# A nanobody against a UPF0125 protein

The target is UPF0125 protein GXP23_05470 from Gammaproteobacteria, possibly a single domain of it: MSDLSNYSSKDATTIHVEVIFALPDEQTVIEVELPGQATVDDAIRQSKIMEKYPEIDLEINKTGIFGKLTKRDTVLHPDDRVEIYRPLIADPKAIRKQRAKIRGKLKDY

The starting nanobody is: QVQLVESGGGLVQAGDSLRLACAASGITSSIKDMGWFRQAPGKEREYIARIYTSDGRTYYADSVKGRYTISRDNAKNTAYLQMNSLKPEDTANYYCAAMTTRPDADYGTFHYYWGQGTQVTVSS

Structure prediction before any mutation:
């Protein structure tokens, strides 16, 4: 069996999660079923969201769960939402604003 | 800006029910989902439930599935959490959260707003 994805497991230990790419005026939520112990990276790969958004590059785009930046090898819990964030904008004013948010001076979180 | 005000917390007995409300105000048209998290003393904040505004789809954490129901009144921009069969381990501060797709693209597009919390205490 070289491609087990075509034989999707009905294993009782599967988890259901969502994957979303954060766009200002568009929201695509892709639901995926994964085995237990699946990671953020597994969810993104299984969702095929990068086929819809080829501009996503996981070396550039940060990821998170419920608004919290999260490493790609983090193990998921059931009903987690994996969020792929847009990269930094090259506008110098926007970069300064983002640096302030990153340094823990966020007011709305 | 979105502001969230939770209400409905209190002290109840094990086995009782309680209904929380989270009223949203401000630029509420930007809200894409609302949800509930809780935090017991000395523990990490825990996901409970969320509801999407566009289609009313809901999701629940395993710890509360079958006991809790989230719903939303779109006209009032208010999310509700019906909590049934309460247990002492449900004791926590309950926080409402709203996720928006604000066009502020400096670092990511999801902006989460949190309420101040409402305390639920379940005695045995």
């Amino acid at each position: 069996m070289s491609d087990l994805s075509n034989y999707s497991s009905k294993d009782a230990t599967t988890i259901h999660v969502e994957v979303i790419f954060a766009l200002p005026d568009e929201q695509t939520v892709i639901e995926v079923e994964l085995p237990g112990q699946a990671t953020v990276d597994d969810a993104i790969r299984q969702s095929k969201i990068m086929e819809k958004y080829p501009e996503i590059d996981l070396e550039i785009n940060k990821t998170g769960i419920f608004g919290k930046l999260t490493k790609r090898d983090t193990v998921l819990h059931p009903d987690d939402r994996v969020e792929i964030y847009r990269p930094l904008i090259a506008d110098p004013k926007a970069i300064r604003k983002q640096r302030a948010k990153i340094r823990g001076k966020l007011k709305d979180y | 800006q979105v502001q969230l005000v939770e209400s409905g917390g209190g002290l109840v007995q094990a086995g009782d029910s309680l209904r929380l409300a989270c009223a949203a105000s401000g630029i509420t048209s930007s809200i894409k989902d609302m949800g509930w998290f809780r935090q017991a003393p000395g523990k990490e904040r825990e996901y409970i439930a969320r509801i999407y505004t566009s289609d009313g789809r809901t999701y629940y954490a395993d710890s509360v599935k079958g006991r809790y129901t989230i719903s939303r009144d779109n006209a009032k921009n208010t999310a509700y959490l019906q909590m049934n069969s309460l247990k002492p381990e449900d004791t926590a501060n309950y926080y409402c959260a709203a996720m928006t797709t604000r066009p502020d693209a400096d670092y990511g597009t999801f902006h989460y707003y949190w309420g101040q919390g409402t305390q639920v205490t379940v005695s045995s």

The site spans target strands carrying E18, I20, R81 and E83, and loops around A22, F66 and Y85. The binder meets it with all three CDR loops and some framework. Every structure and binding outcome here is computed, and none is measured.

Numbering runs sequentially along each chain, without an antibody scheme. Each trial makes substitutions in the parent, the best binder so far.

## CDR3 and the CDR1 salt bridge

Trial 1 changes H to L at position 111, a CDR3 residue with no steady target contact. Does binding go down?

Result: No, it is predicted to stay level, and the parent is kept. Leucine finds no steady contact either, which probably explains the tie.

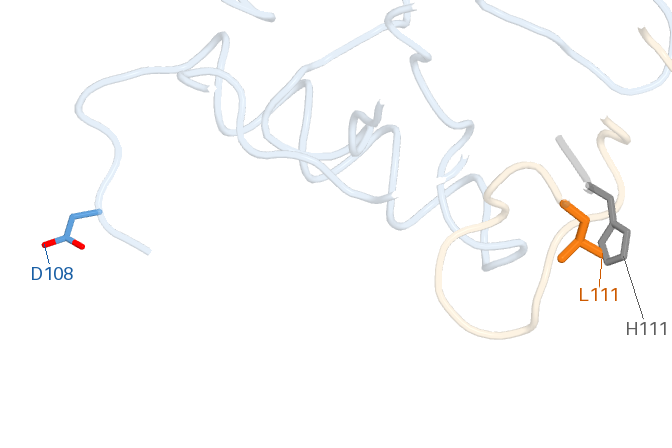
H to L at position 111 near target D108, with the old side chain gray, the new one orange and target residues blue. Here and below, any dashes link polar atoms that lie close in one sampled model; some don't hold up in repeat predictions, and the text doesn't count them.

Binder D33, in CDR1, forms a salt bridge with target R81. In which direction does trial 2, D to K at position 33, push binding?

Result: Sharply downward, in the prediction. No reliable pose emerges. Lysine would put a positive charge beside the arginine, plausibly turning attraction into repulsion.

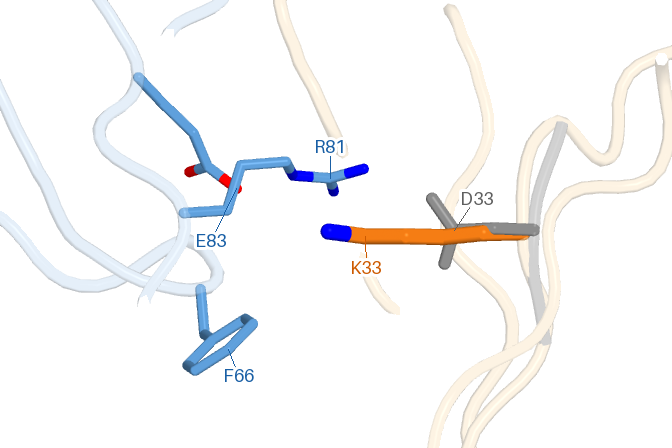
D to K at position 33, laid onto the earlier pose, with target F66, R81 and E83.

Trial 3 tries D to N at position 33, offering target R81 a similar shape without the charge. Is that likely to strengthen binding?

Result: No, it is predicted to weaken it greatly, again without a dependable pose. Shape and hydrogen bonding alone apparently cannot replace the salt bridge.

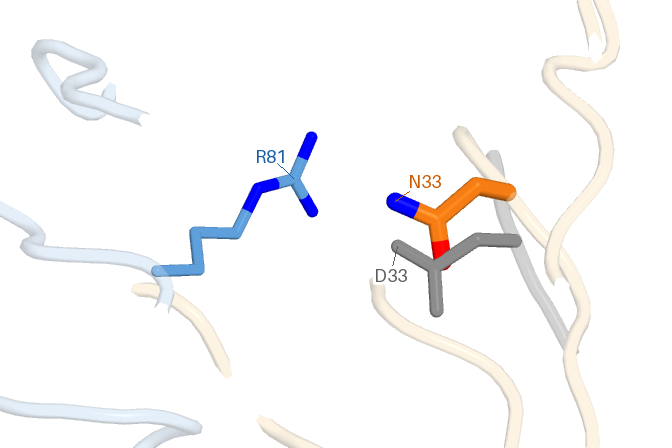
D to N at position 33, with target R81.

Could trial 4, D to Q at position 33, boost affinity with a longer neutral amide opposite target R81?

Result: No, predicted affinity falls steeply and the pose is uncertain. All three replacements remove the negative charge, suggesting that it anchors the binder. D33 stays.

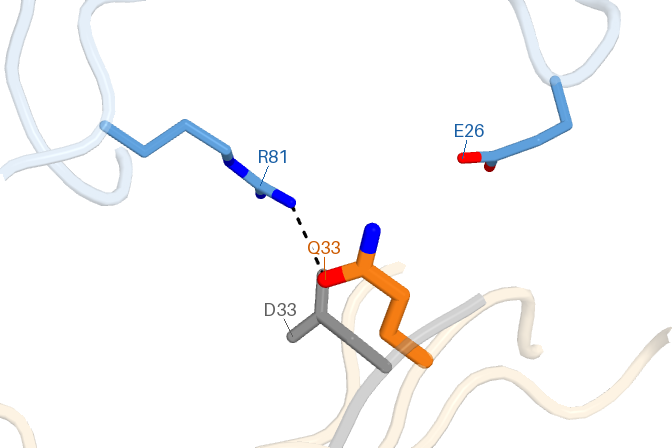
D to Q at position 33, with target E26 and R81.

## CDR3 packing and the CDR2 face

Binder T101, in CDR3, only grazes target L23 and P24. After trial 5, T to I at position 101, how does the binder compare with the parent?

Result: It is predicted to bind better and becomes the parent. Isoleucine rests against target A22 and L23, a nonpolar patch that probably suits it better than threonine's hydroxyl.

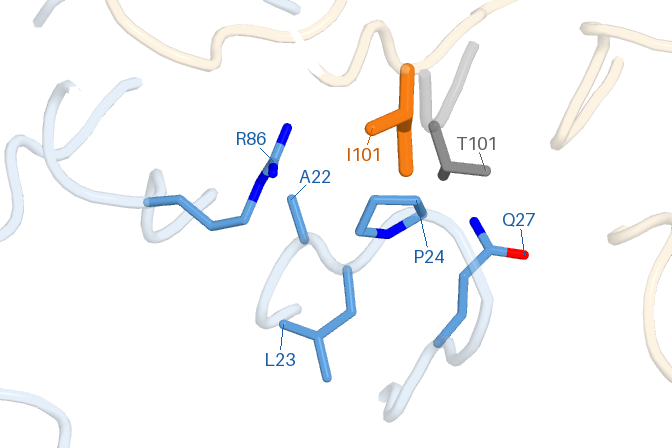
T to I at position 101, with target A22, L23 and P24.

Binder Y52, in CDR2, hydrogen bonds to target E18 and R81 and lies against V29. Is there any benefit from trial 6, Y to M at position 52?

Result: None; it is a large predicted liability. Methionine touches target Q27 but cannot replace the hydroxyl's bonds. Binder R57 and Y59 also lose hydrogen bonds, so the tyrosine may steady its whole loop.

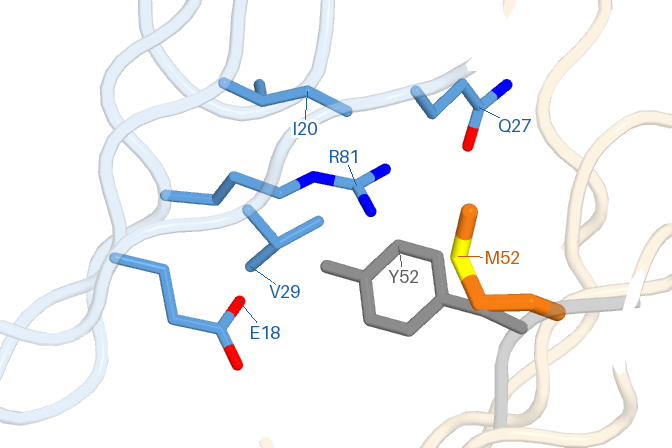
Y to M at position 52, with target E18, Q27, V29 and R81.

Trial 7 combines A to Y at position 105 with Y to Q at position 112. In CDR3, A105 brushes target L88 and I89, while Y112 covers target F66 and G67 and hydrogen bonds to R81 and E83. Does binding go down?

Result: Yes, it is predicted to fall. Binder Y105 remains peripheral, and Q112 merely skims target F66. The lost ring and hydrogen bonds are plausible causes, though neither substitution is tested alone.

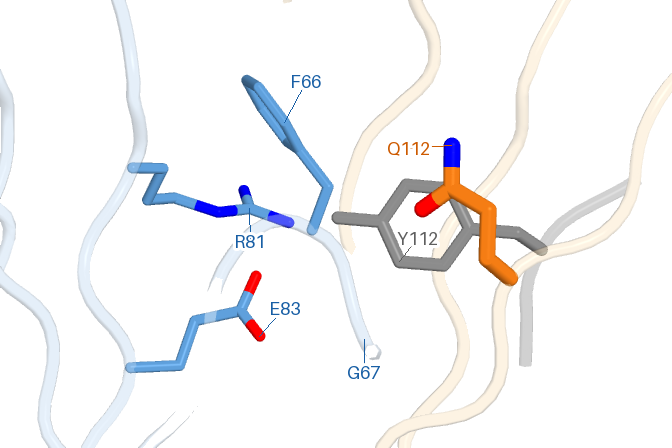
Y to Q at position 112, with target F66, G67, R81 and E83.

Binder F110, in CDR3, sits against target I20, A22, R81, E83 and Y85. Which way does trial 8, F to L at position 110, push binding?

Result: Downward, as modelled. Leucine reaches only target E83 and Y85. It is still hydrophobic, but seems too small to span this surface.

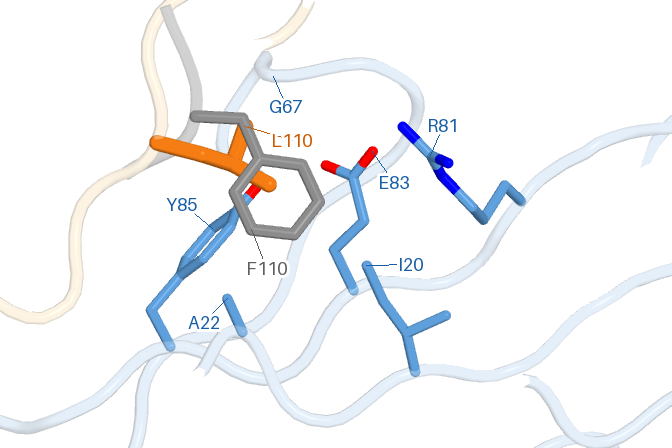
F to L at position 110, with target I20, A22, R81, E83 and Y85.

Trial 9 makes Y to D at position 52, replacing the tyrosine that links target E18 and R81. Is stronger binding likely?

Result: No, weaker binding is predicted, though the drop is smaller than with methionine. Aspartate holds no steady contact and the pose shifts. Both variants suggest a need for tyrosine's long ring and polar tip.

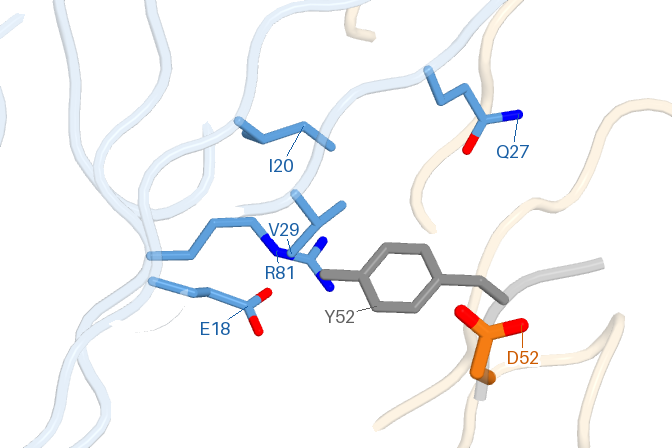
Y to D at position 52, with target E18, V29 and R81.

Trial 10 pairs Y to E at position 107 with Y to M at position 112. Binder Y107 leans on target K62 and L88, and Y112 on target F66 and G67, with hydrogen bonds to R81 and E83. Could this boost affinity?

Result: No, predicted affinity drops. Binder E107 only grazes target L69, while M112 keeps target F66 but loses the hydrogen bonds. Removing either ring could be responsible.

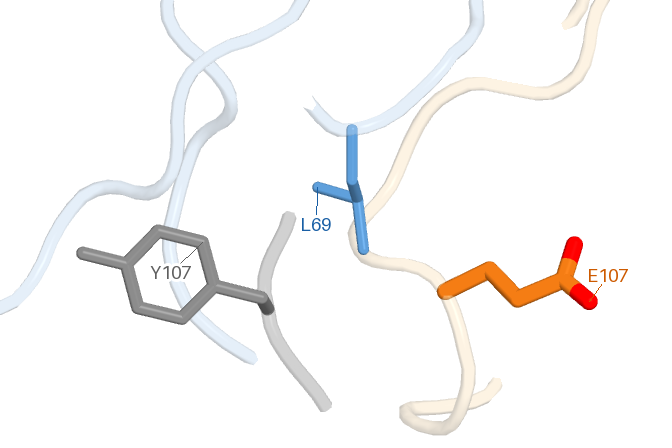
Y to E at position 107, with the old binder laid onto the new pose, near target L69.

Binder T58, in CDR2, has no steady target contact. Following trial 11, T to N at position 58, how does the binder compare with the parent?

Result: It is predicted to bind worse. Asparagine has no steady partner either, so the contacts do not explain the loss.

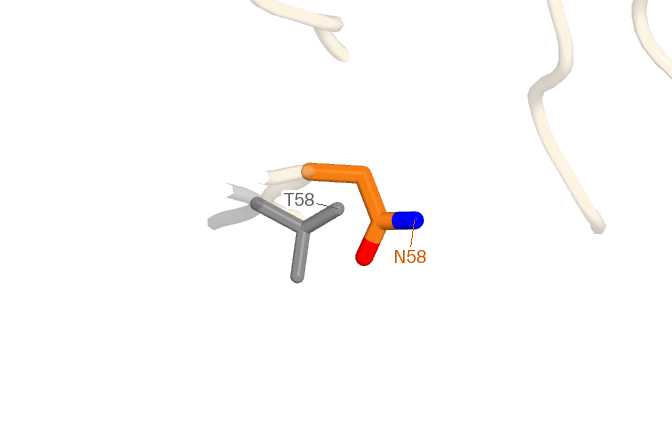
T to N at position 58, with no target residue close enough to draw.

## CDR3 and CDR1 along the target's loops

Trial 12 joins A to G at position 105 with T to Y at position 109. Binder A105 skims target L88 and I89, and T109 touches target Y85. Is there any benefit?

Result: Yes, a predicted benefit, and both enter the parent. Binder G105 stays marginal, while Y109 spreads over target K62, L69 and Y85. The broader packing may help, but glycine's share cannot be separated.

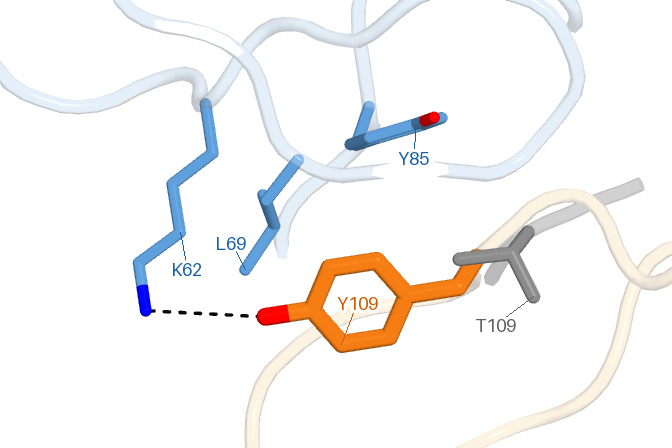
T to Y at position 109, with target K62, L69 and Y85.

Trial 13 makes D to P at position 33 and I to T at position 101, where the binder meets target R81 and A22, respectively. Does binding go down?

Result: Yes, the predicted fall is large, with no trustworthy pose. The pair removes the salt bridge and reverses an earlier gain, so both probably contribute.

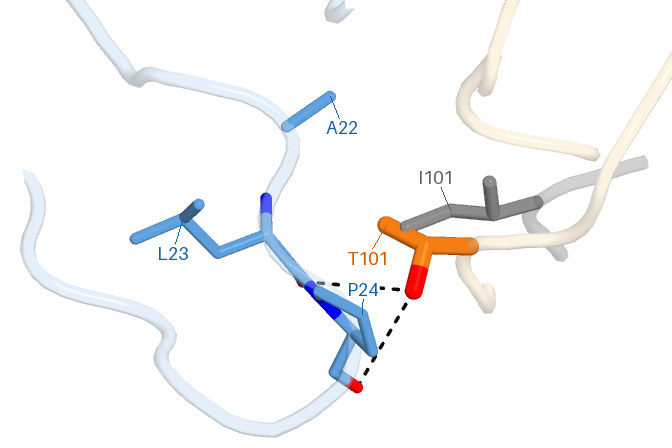
I to T at position 101, with target A22, L23 and P24.

Binder Y109 lies across target K62, L69 and Y85. In which direction does trial 14, Y to E at position 109, push binding?

Result: Downward, by prediction. Glutamate makes only glancing contact with target Y85, R86 and L88. Despite the positive residues nearby, this spot appears to prefer a broad ring to a negative charge.

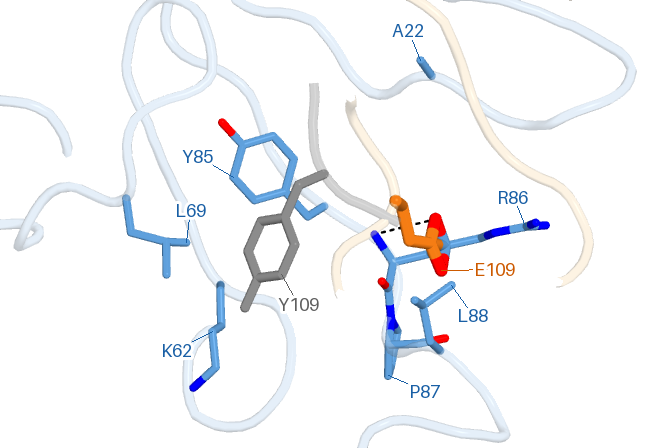
Y to E at position 109, with target K62, L69, Y85 and R86.

Trial 15 combines K to Y at position 32 with M to F at position 99. Binder K32, in CDR1, brushes target P24 and Q27; M99, in CDR3, brushes target R81. Is stronger binding likely?

Result: Yes, it is predicted, and this becomes the parent. Binder Y32 settles against target I20 and Q27, its backbone hydrogen bonding to Q27, while F99 meets target A22. The pose shifts, and binder F110 leaves target I20. Added aromatic packing probably helps, though the credit belongs to the pair.

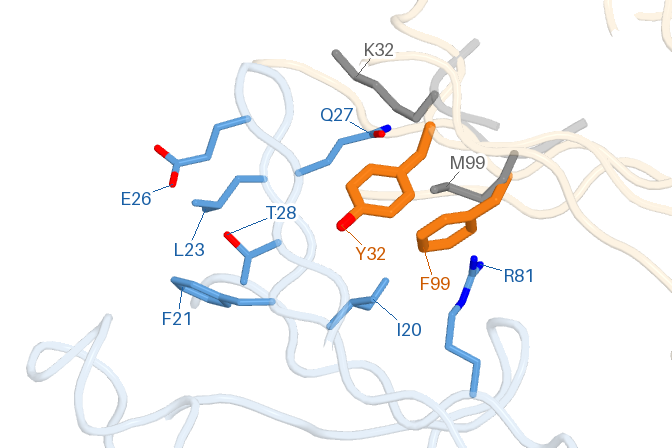
K to Y at position 32 and M to F at position 99, with target I20, L23, Q27 and R81.

## Rings and hydroxyls across the CDRs

Trial 16 makes Y to F at position 59 and D to P at position 106. Binder Y59, in CDR2, hydrogen bonds to target D79 and the H16 backbone, and contacts E18 and E31. Binder D106, in CDR3, grazes target I89. Could the pair boost affinity?

Result: No, it is expected to reduce it. Binder F59 still rests on target E18 and D79 but loses both hydrogen bonds; P106 just brushes target L88. The missing hydroxyl may matter, as may proline's rigidity.

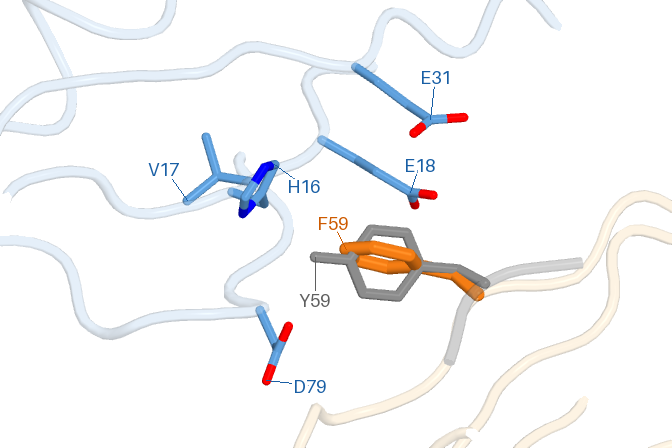
Y to F at position 59, with target H16, E18, E31 and D79.

Trial 17 pairs Y to W at position 32 with Y to I at position 112. Binder Y32 contacts target I20 and Q27; Y112 covers target F66 and G67 and bonds to R81. How does this compare with the parent?

Result: Predicted binding is comparable, so the parent stays. Binder W32 keeps the old contacts and adds a hydrogen bond to the target L23 backbone, while I112 hardly reaches target F66 and G67. A gain may be offsetting a loss.

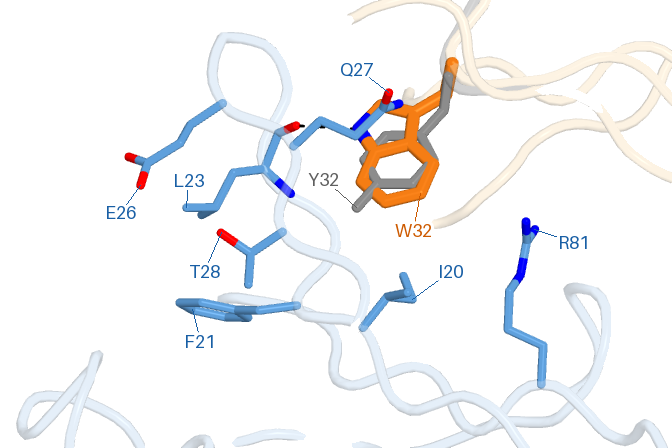
Y to W at position 32, with target I20, L23 and Q27.

Trial 18 makes Y to R at position 32, beside target I20 and Q27, and Y to F at position 59, which bonds to target H16 and D79. Is there any benefit?

Result: None; predicted binding is far weaker. Binder R32 only skims target Q27, F59 touches its partners without hydrogen bonding, and binder T53 and S54 lose bonds to target Q27. Both substitutions may contribute.

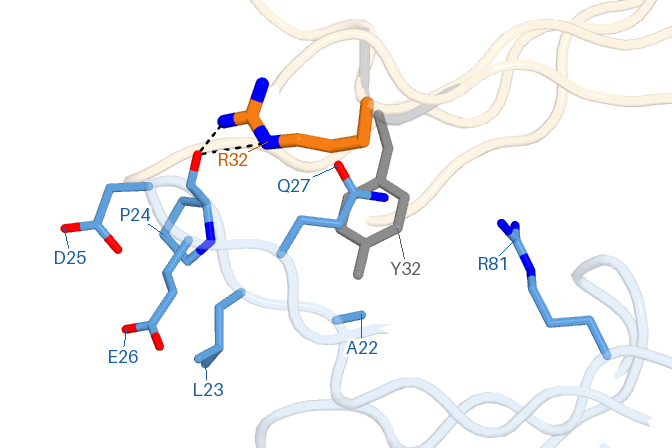
Y to R at position 32, with target L23, P24 and Q27.

Trial 19 combines T to A at position 53, in CDR2, with Y to I at position 112. Binder T53 hydrogen bonds to target Q27; Y112 bonds to target R81 and covers F66 and G67. Does binding go down?

Result: Yes, it is predicted to drop steeply, and no convincing pose forms. Isoleucine was tolerated alongside W32, so losing the threonine's bond, or lacking tryptophan's compensation, may explain the difference.

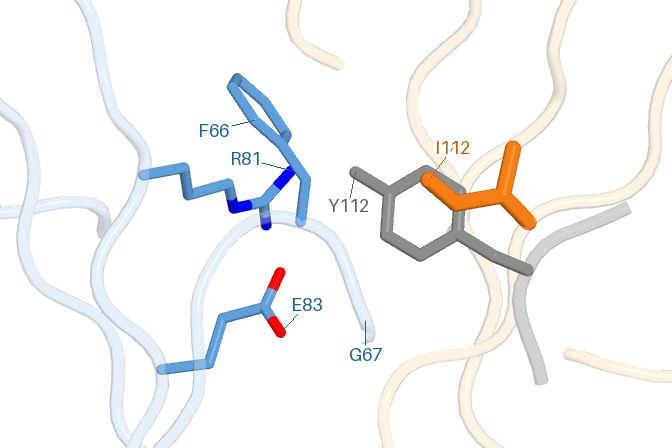
Y to I at position 112, with target F66, G67, R81 and E83.

## What this target wants

The best design comes from trial 15 and carries Y32, F99, I101, G105 and Y109. It has a confidently modelled interface and is predicted to bind far better than the start.

Its sequence is: QVQLVESGGGLVQAGDSLRLACAASGITSSIYDMGWFRQAPGKEREYIARIYTSDGRTYYADSVKGRYTISRDNAKNTAYLQMNSLKPEDTANYYCAAFTIRPDGDYGYFHYYWGQGTQVTVSS

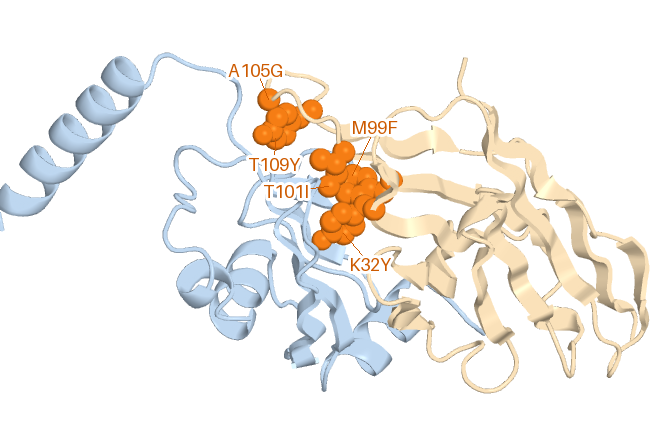
The final complex, with the target pale blue, the binder pale orange and side chains that differ from the start as orange spheres.

The predictions favor a polar core, with binder D33 paired to target R81 and binder Y52 bonded to target E18 and R81. Binder R50 and R57, never varied, add salt bridges to target E18. The hydroxyls of binder T53 and Y59 and the ring of Y112 look worth keeping, although that evidence comes only from paired substitutions.

Around this core, they favor broad packing: isoleucine at 101 against target A22 to P24, phenylalanine at 110 by target Y85, and tyrosine at 109 by target R86. Aromatics at 32 and 99, near target I20 and A22, are favored as a pair.

They argue against removing the negative charge at 33, shrinking the rings at 52 or 110, placing glutamate at 109 or asparagine at 58, and probably against a positive side chain at 32.